# Redesigning a minibinder for a bacterial methyl-accepting transducer domain

The target is a bacterial methyl-accepting transducer domain-containing protein, possibly just one domain of it.

Target sequence: MGGTVEQIGQIQQVIQTVNELVTHIAAAVEQQAMTTRSMAQNIGQAALGVEGVTASVAEAAVSRSIAAEIAGVNAASQDVNQAVAAVNTQAEELSSLGAALKEMVEQFNLNGQLPER

Starting binder sequence: RIKRILKKLKISKKILKDFKKLLKKYIKEAQKTKKKIKKALKKLKKIKKDDPDGADEVREVLEDLGDEVEEHNRDQRRLGKRVKDKTAEIKKLK

Predicted complex (target, then binder):
Amino acid sequence: MGGTVEQIGQIQQVIQTVNELVTHIAAAVEQQAMTTRSMAQNIGQAALGVEGVTASVAEAAVSRSIAAEIAGVNAASQDVNQAVAAVNTQAEELSSLGAALKEMVEQFNLNGQLPER
Amino acid sequence: RIKRILKKLKISKKILKDFKKLLKKYIKEAQKTKKKIKKALKKLKKIKKDDPDGADEVREVLEDLGDEVEEHNRDQRRLGKRVKDKTAEIKKLK
């Protein structure tokens, strides 16, 4: 009987630690998603800068060799754009999973892991 | 004149290919984090909510997940430095 009160106090401390952990992890996951989106945006802007260089060259009279390299740059730019879109999809899924983790842990609090009062 | 243009175009293509590789590494890191979170969610679903040991089992799952997320955040910072270096190379094209 003396251990029952002590066990309730230990459970309350673990639950508080769990709440702090899930809050910290959800914040870290959202930070990862935000950093990933920001990096994809930075790379996309850099790729637009490269396209500007290619467009300036295309306006001049050019050899067959330059036309082939321009086509290669355009293909690589399309690959980057596709990868940016895929990165954004991953960031959205990370944000959703962070929220799902928080909701799952909150179910332990609501279903009586902590004594009321 | 033409040789300088070809050099700029070849450098531009290499930078874009390097960006694609860096973006693929970000996708891979995100997929690893998603797997760890999904695995943790599965473990949490199996823990009985009325079990006295249930809260401690949740704590252990979350501590392991937190360690994994922190490792991925560190790897992401390394990738960010590489993107910064490649972005600086683009300024030299102008």
């Amino acid at each position: 009987m003396g251990g029952t009160v002590e066990q309730i106090g230990q459970i309350q401390q673990v639950i508080q630690t769990v709440n702090e952990l899930v809050t910290h992890i959800a914040a870290a996951v959202e930070q990862q998603a935000m950093t990933t989106r920001s990096m994809a945006q930075n790379i996309g802007q850099a790729a637009l800068g490269v396209e500007g260089v290619t467009a300036s060259v295309a306006e001049a009279a050019v050899s067959r060799s330059i036309a082939a390299e321009i086509a290669g740059v355009n293909a690589a730019s399309q690959d980057v754009n596709q990868a940016v879109a895929a990165v954004n999809t991953q960031a959205e899924e990370l944000s959703s999973l962070g929220a799902a983790l928080k909701e799952m842990v909150e179910q332990f609090n609501l279903n009586g892991q902590l004594p009321e009062r | 004149r033409i040789k300088r243009i070809l050099k700029k175009l070849k450098i531009s293509k290499k930078i874009l290919k390097d960006f694609k590789k860096l973006l693929k590494k970000y996708i891979k890191e995100a997929q690893k984090t998603k797997k760890k979170i999904k695995k943790a969610l599965k473990k949490l679903k199996k823990i009985k909510k009325d079990d006295p040991d249930g809260a401690d089992e949740v704590r252990e799952v979350l501590e392991d997940l937190g360690d994994e997320v922190e490792e991925h955040n560190r790897d992401q910072r390394r990738l960010g430095k590489r993107v910064k270096d490649k972005t600086a190379e683009i300024k030299k094209l102008k």

All structures and outcomes here are computed rather than measured, so real binding may differ.

## Mutant 1

Q: What does Pro52→Leu do in the binder's second helix?

A: The prediction is essentially unchanged. Proline has no stable contact with the target, whereas leucine reaches the target's Gln10, Ile11 and Val14. The added hydrophobic contact brings no clear benefit, so the starting sequence remains the working design.

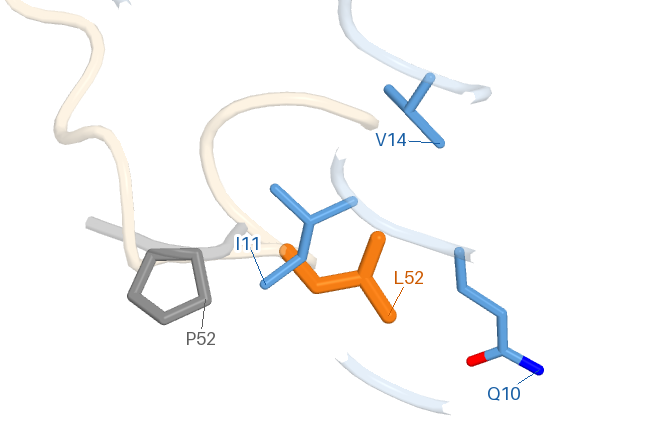
Pro52→Leu with the old binder overlaid on the new pose, the old side chain in gray, the new in orange, and target Gln10, Ile11 and Val14 in blue. Only one of the repeated predictions is pictured each time, with dashes for its possible hydrogen bonds; only those that persist from model to model count as bonds in the text.

## Mutant 2

Q: How does Ile27→Gln/Val83→Ile, with a change in each binder helix, fare?

A: It comes out behind in the prediction. Gln27 makes a backbone hydrogen bond to target Gln90 but loses target Ala86, while Ile83 keeps target Ile43 and loses Met39. Both changes thin the nonpolar contact, and either could be responsible.

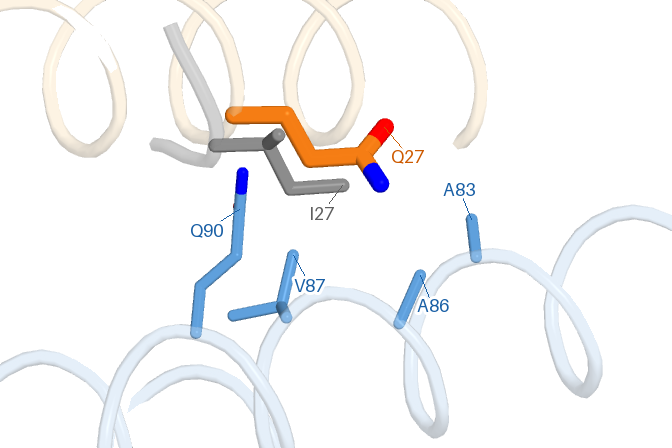
Ile27→Gln beside target Ala83, Ala86, Val87 and Gln90.

## Mutant 3

Q: What happens with Leu23→Ile/Lys49→Thr, in the binder's first helix and connecting loop?

A: Predicted affinity decreases sharply. Leu23 fills a hydrophobic pocket formed by target Ala40, Ile43, Ala83, Val84 and Val87. Isoleucine, which branches closer to the backbone, retains only Ala83 and Val87. Thr49 stays against target Phe108 but gives up Gln107, Asn111 and a backbone hydrogen bond to Gln113, so the damage may come from both sites.

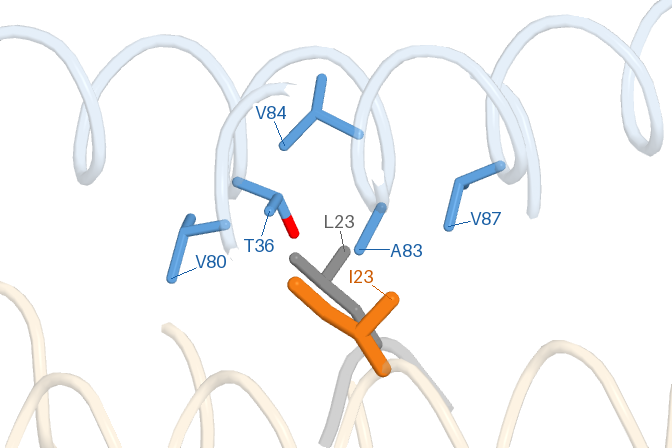
Leu23→Ile near target Ala83, Val84 and Val87, with the old binder overlaid on the new pose.

## Mutant 4

Q: What is the effect of Gln76→Ser in the binder's second helix?

A: The predicted effect is negative. Glutamine lies against target Thr35 and hydrogen-bonds to Thr36 and the backbone of Gln32. Serine is also polar but seems too short to make those bonds, and it only grazes target Gln32 and Met39.

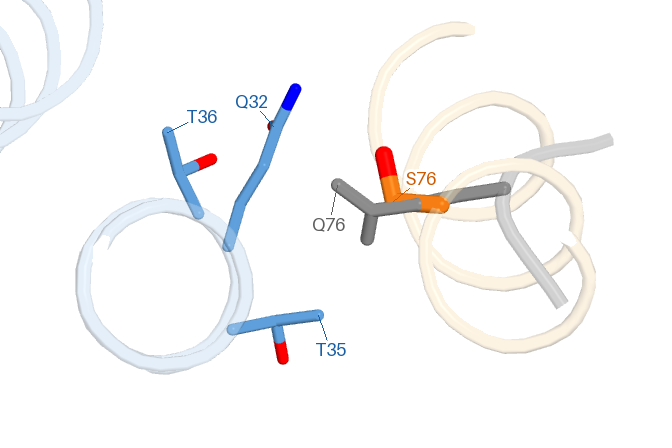
Gln76→Ser opposite target Gln32, Thr35 and Thr36.

## Mutant 5

Q: Where does Ile2→Leu/Leu23→Asn, both in the first helix, leave the binder?

A: This mutant is inferior by the score. Leu2 makes firmer contact with target Ile66, but Asn23 loses target Ala40, Ile43 and Val84. A polar amide in that hydrophobic pocket is the likely cost, although neither change is tested alone.

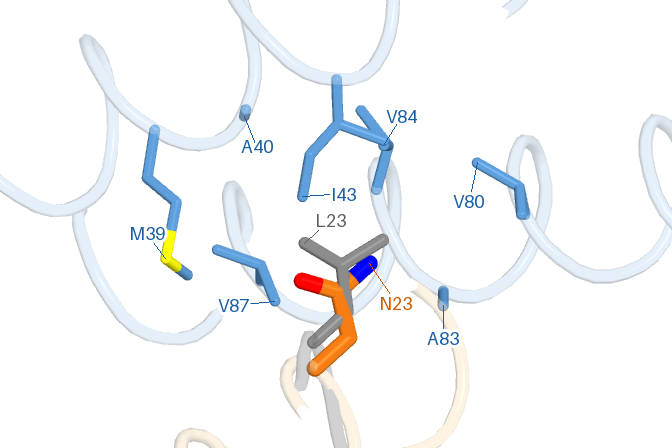
Leu23→Asn among target Ala40, Ile43, Ala83, Val84 and Val87.

## Mutant 6

Q: What comes of shortening a binder side chain with Val83→Ala?

A: Predicted affinity is lower. From the second helix, valine touches target Met39 and Ile43, while alanine reaches only Met39. This suggests that the position needs enough bulk to cover Ile43.

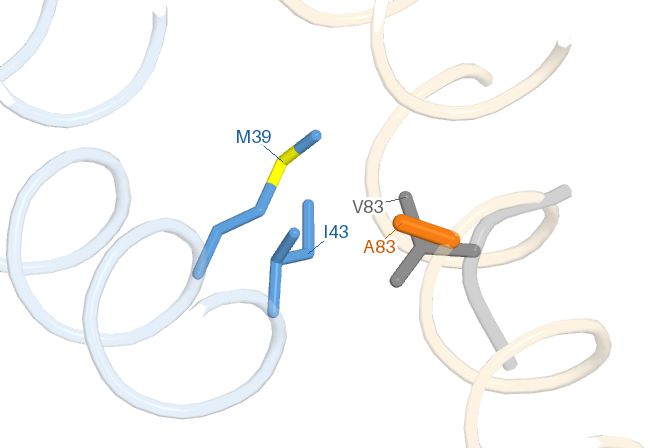
Val83→Ala next to target Met39 and Ile43.

## Mutant 7

Q: How does the binder respond to Ile2→Glu/Lys49→Asn, near its N-terminus and in its loop?

A: Predicted affinity increases, and this becomes the working design. Where Ile2 merely brushes target Ile66, Glu2 rests against it and hydrogen-bonds to target Ser63. Asn49 hydrogen-bonds to target Gln113 and touches Leu114, leaving lysine's partners Gln107, Phe108 and Asn111. Both new residues find polar partners in target loops, but their contributions cannot be separated.

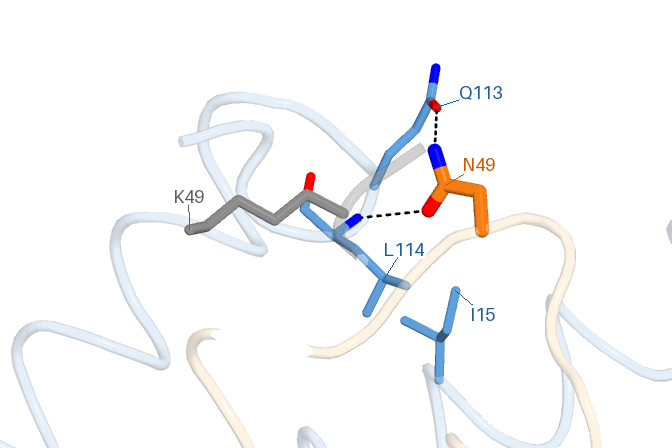
Lys49→Asn near target Ile15, Gln113 and Leu114, with the old binder overlaid on the new pose.

## Mutant 8

Q: Does the extra methyl group of Ser12→Thr matter in the binder's first helix?

A: It does, and the predicted effect is negative. Serine sits lightly by target Val50 and Val73, while threonine settles against Val50. Elsewhere, binder Ile90 loses target Ala46. The contacts offer no clear explanation, though threonine's weaker tendency to form helices may contribute.

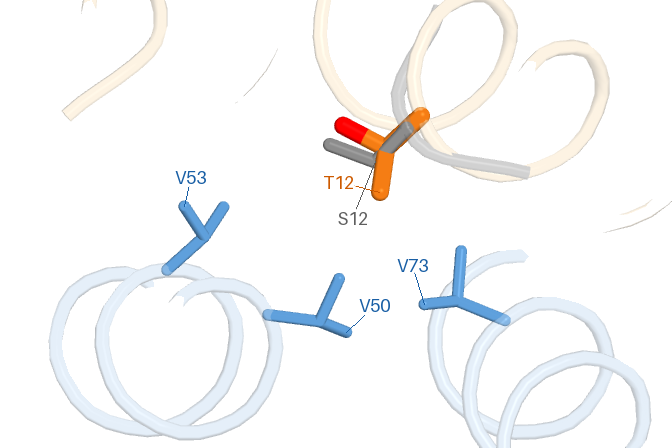
Ser12→Thr beside target Val50, Val53 and Val73.

## Mutant 9

Q: What about Ala55→Trp, early in the binder's second helix?

A: The mutant comes out ahead in the prediction, so Trp55 joins the working design. Alanine touches only target Val14, whereas tryptophan reaches target Ile15 and Val18. Its broad ring probably buries more of this hydrophobic stretch than a methyl group can.

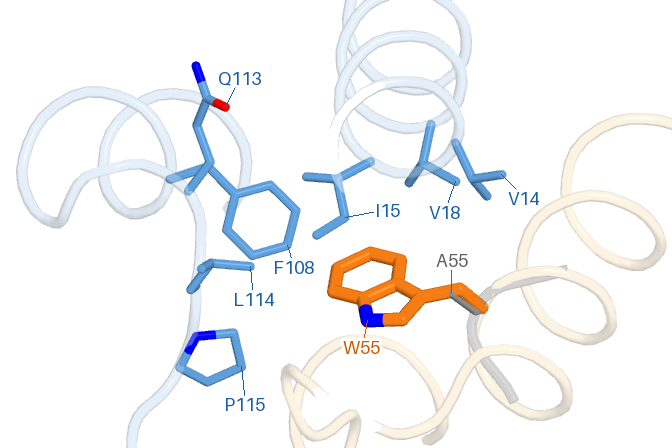
Ala55→Trp among target Val14, Ile15, Val18, Phe108 and Leu114.

## Mutant 10

Q: How does Leu23→Lys affect the binder?

A: Predicted affinity is far lower. Lysine keeps target Ala83 and Val87 but loses Ala40, Ile43 and Val84. As the only change, it shows that position 23 matters in its own right, probably because the pocket is now poorly filled and offers nothing to balance a charge.

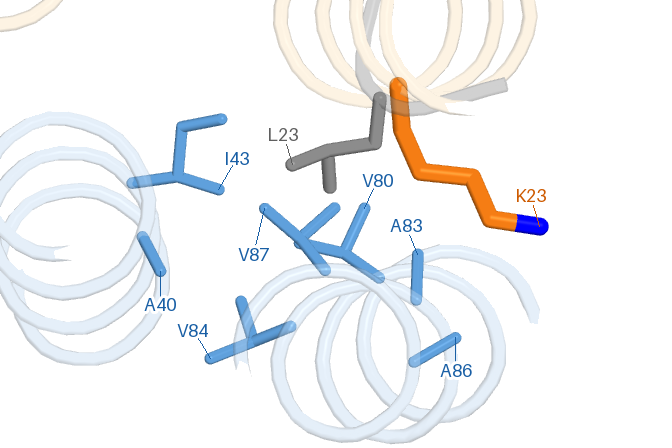
Leu23→Lys with target Ala40, Ile43, Ala83, Val84 and Val87.

## Mutant 11

Q: What does Gln31→Lys/Trp55→Phe do to the binder?

A: It is about level by the score, and the working design stays as it is. In the first helix, Lys31 makes closer contact with target Gln90. Phe55 keeps target Ile15 and Val18 and adds Val14 and Phe108, while binder Val58 and Leu62 lose target Val18. Another aromatic ring seems acceptable here, at least alongside Lys31.

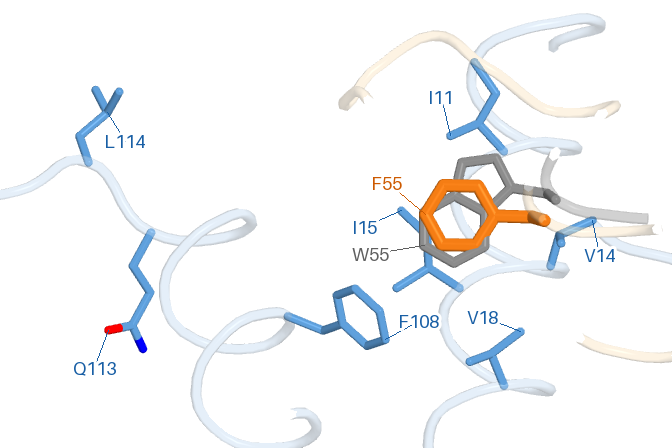
Trp55→Phe amid target Val14, Ile15, Val18 and Phe108.

## Mutant 12

Q: And what of Trp55→Lys at the same binder position?

A: The predicted effect is strongly negative. Lysine touches target Val14 and Ile15 but loses Val18, and nearby binder Leu44 and Pro52 lose target Phe108 and Ile11, respectively. A flexible, charged chain appears to be a poor substitute for a ring on this nonpolar surface.

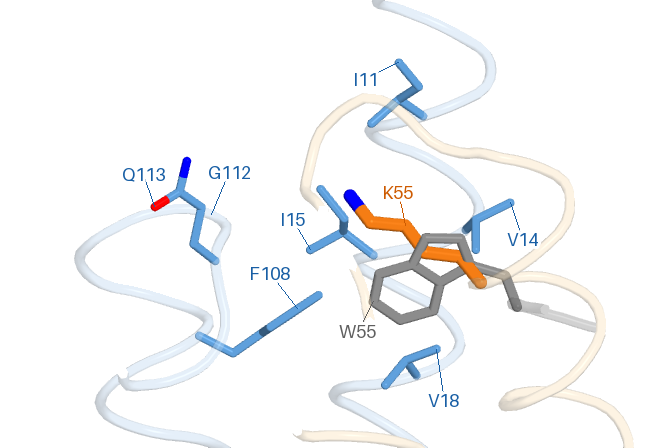
Trp55→Lys near target Ile11, Val14, Ile15, Val18 and Phe108.

## Mutant 13

Q: What happens when Asn49→Asp puts a negative charge in the binder's loop?

A: Predicted affinity hardly moves, and Asn49 stays. With Trp55 in place, asparagine only skims target Ile11 and Leu114, and aspartate skims just Ile11. So loose a contact may explain why the charge matters little.

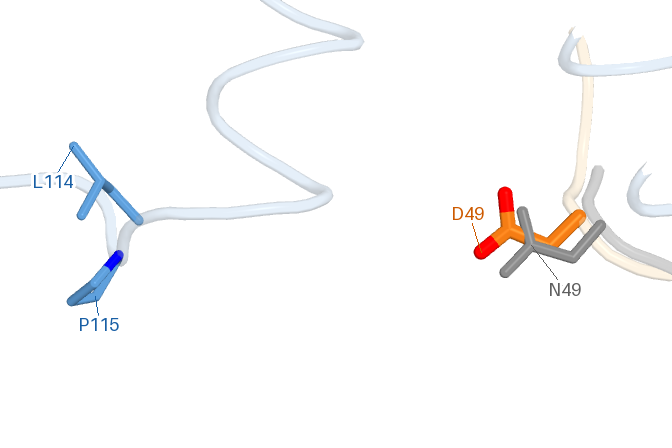
Asn49→Asp beside target Leu114 and Pro115.

## Mutant 14

Q: How does Leu41→Phe/Leu93→Arg, with a change late in each binder helix, compare?

A: It is inferior to the working design by the score. Phe41 keeps target Ala100 and Leu101 and adds Met104. Arg93 gives up leucine's faint contact with target Val53, which neighbouring binder Lys94 also loses. Loosening at the binder's C-terminus could be the cause, but so could the bulkier ring.

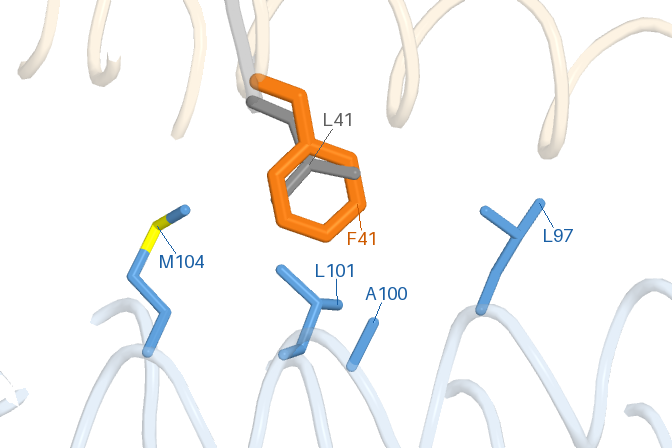
Leu41→Phe opposite target Leu97, Ala100, Leu101 and Met104.

## Mutant 15

Q: What does the binder's Leu23→Phe, a larger hydrophobic side chain, bring?

A: Predicted affinity decreases. Phenylalanine retains target Ile43, Ala83, Val84 and Val87 but trades Ala40 for Met39. The penalty is smaller than with lysine, which suggests that nonpolar character helps but the pocket also prefers leucine's shape.

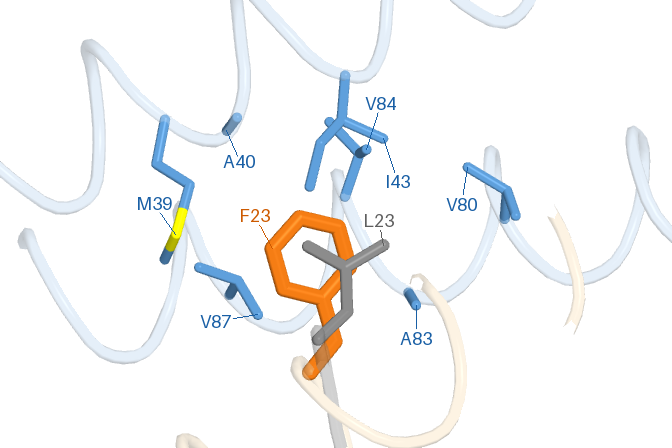
Leu23→Phe among target Met39, Ala40, Ile43, Ala83, Val84 and Val87.

## Mutant 16

Q: What follows from combining Leu23→Phe/Lys34→His in the binder's first helix?

A: The pair comes out far behind in the prediction. Phe23 now misses target Val84 as well as Ala40. His34 hydrogen-bonds to target Gln90 and Glu93 but lacks lysine's salt bridge to Glu93. The drop exceeds that of Phe23 alone, so the mostly neutral histidine probably adds a cost.

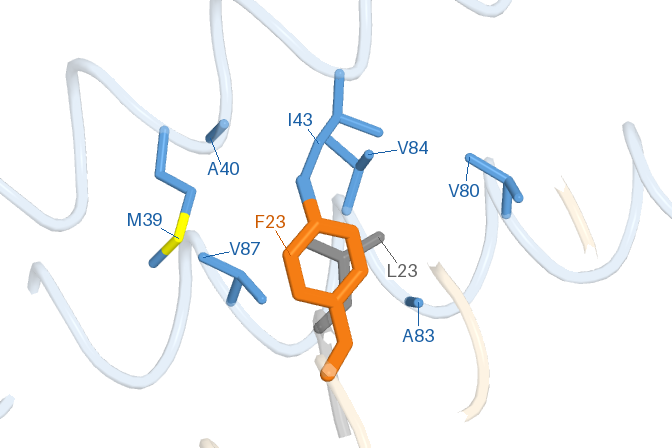
Leu23→Phe in this mutant, with target Met39, Ala40, Ile43, Val84 and Val87.

## Mutant 17

Q: How does Gln76→Thr/Val83→Thr play out in the binder's second helix?

A: The predicted effect is neutral, and neither change is kept. Thr76 loses the hydrogen bond to target Thr36 but touches Thr35 and Met39. Thr83, similar in shape to valine, keeps target Ile43 while losing Met39. One threonine may be covering what the other gives up.

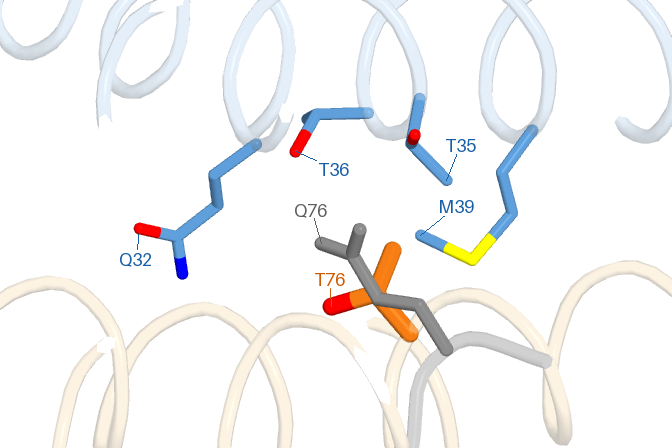
Gln76→Thr facing target Gln32, Thr35, Thr36 and Met39.

## Mutant 18

Q: What happens when two earlier binder changes return together as Pro52→Leu/Gln76→Ser?

A: Predicted affinity is higher, and both enter the working design. Leu52 keeps proline's contact with target Ile11 and adds Gln10, while binder Leu41 gains target Met104. Ser76 loses the hydrogen bond to target Thr36 and only brushes Thr35 and Met39.

In the starting design, Leu52 alone is neutral and Ser76 alone is unfavorable. The contacts do not fully explain the reversal. It may reflect the pairing itself or the changed surroundings, since Leu52 now sits between binder Asn49 and Trp55.

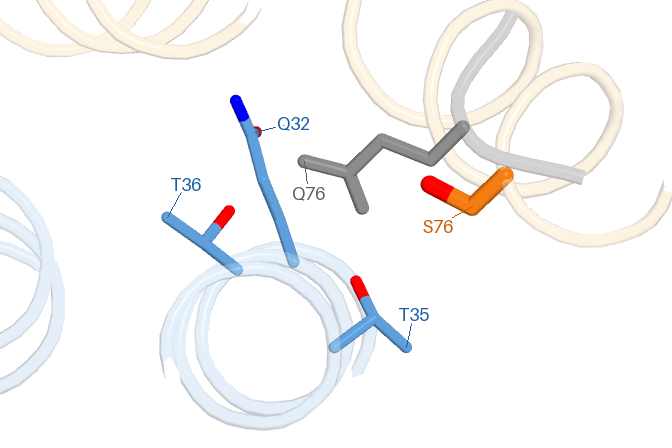
Gln76→Ser in this mutant, beside target Gln32, Thr35 and Thr36.

## Mutant 19

Q: What is the result of Ile27→Tyr/Thr33→Ser in the binder's first helix?

A: It roughly ties in the prediction and is not carried forward. Tyr27 meets target Ala86, Val87 and Gln90 just as isoleucine does. Ser33 preserves the hydrogen bond to target Gln32 but loses Leu94. With the main interactions intact, the pair seems to be tolerated.

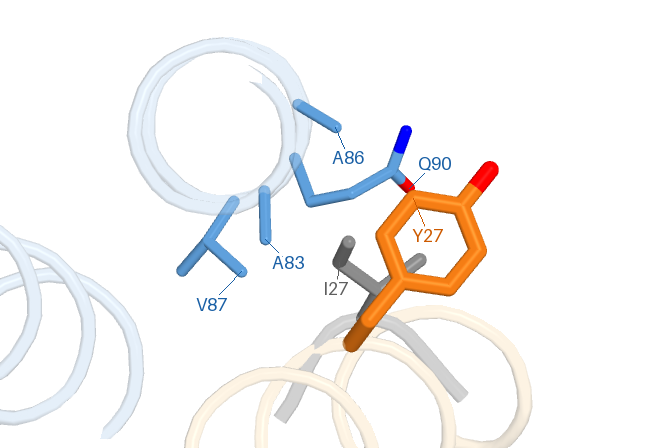
Ile27→Tyr next to target Ala86, Val87 and Gln90.

## What this target wants from a binder

The best design overall is mutant 18, which carries Ile2→Glu/Lys49→Asn/Pro52→Leu/Ala55→Trp/Gln76→Ser. It is far superior to the start by the score, and its interface is predicted with confidence.

Final binder sequence: REKRILKKLKISKKILKDFKKLLKKYIKEAQKTKKKIKKALKKLKKIKNDDLDGWDEVREVLEDLGDEVEEHNRDSRRLGKRVKDKTAEIKKLK

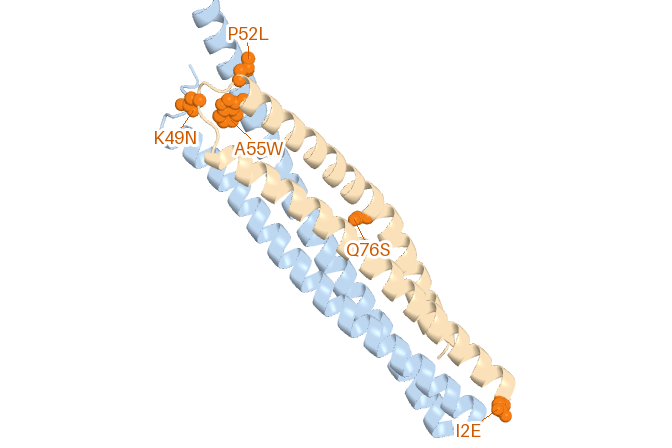
The final complex, with the target in pale blue, the binder in pale orange and the side chains that differ from the start as orange spheres.

The predictions favor a binder whose two helices lay long hydrophobic faces along the target's helices. Binder position 23 is the most demanding site tested: leucine suits the pocket around target Ile43 and Val87, and every mutant that replaces it falls behind. Binder position 55 favors an aromatic ring against target Ile15 and Val18, with tryptophan ahead of alanine and phenylalanine apparently comparable. Binder position 83 seems to need roughly valine's size to reach target Ile43.

Among polar contacts, the predictions favor keeping binder Lys34 paired with target Glu93, and they favor binder Glu2 and Asn49 together, near target Ser63 and Gln113. Binder Leu52 and Ser76 help as a pair in the later design, although neither helps alone at the start.

The clearest thing to avoid is lysine at binder position 23 or 55. Phenylalanine at 23, alanine at 83 and threonine at 12 also lower predicted affinity. A new contact is not enough by itself, since the predictions appear to reward side chains that match the target in shape as well as chemistry.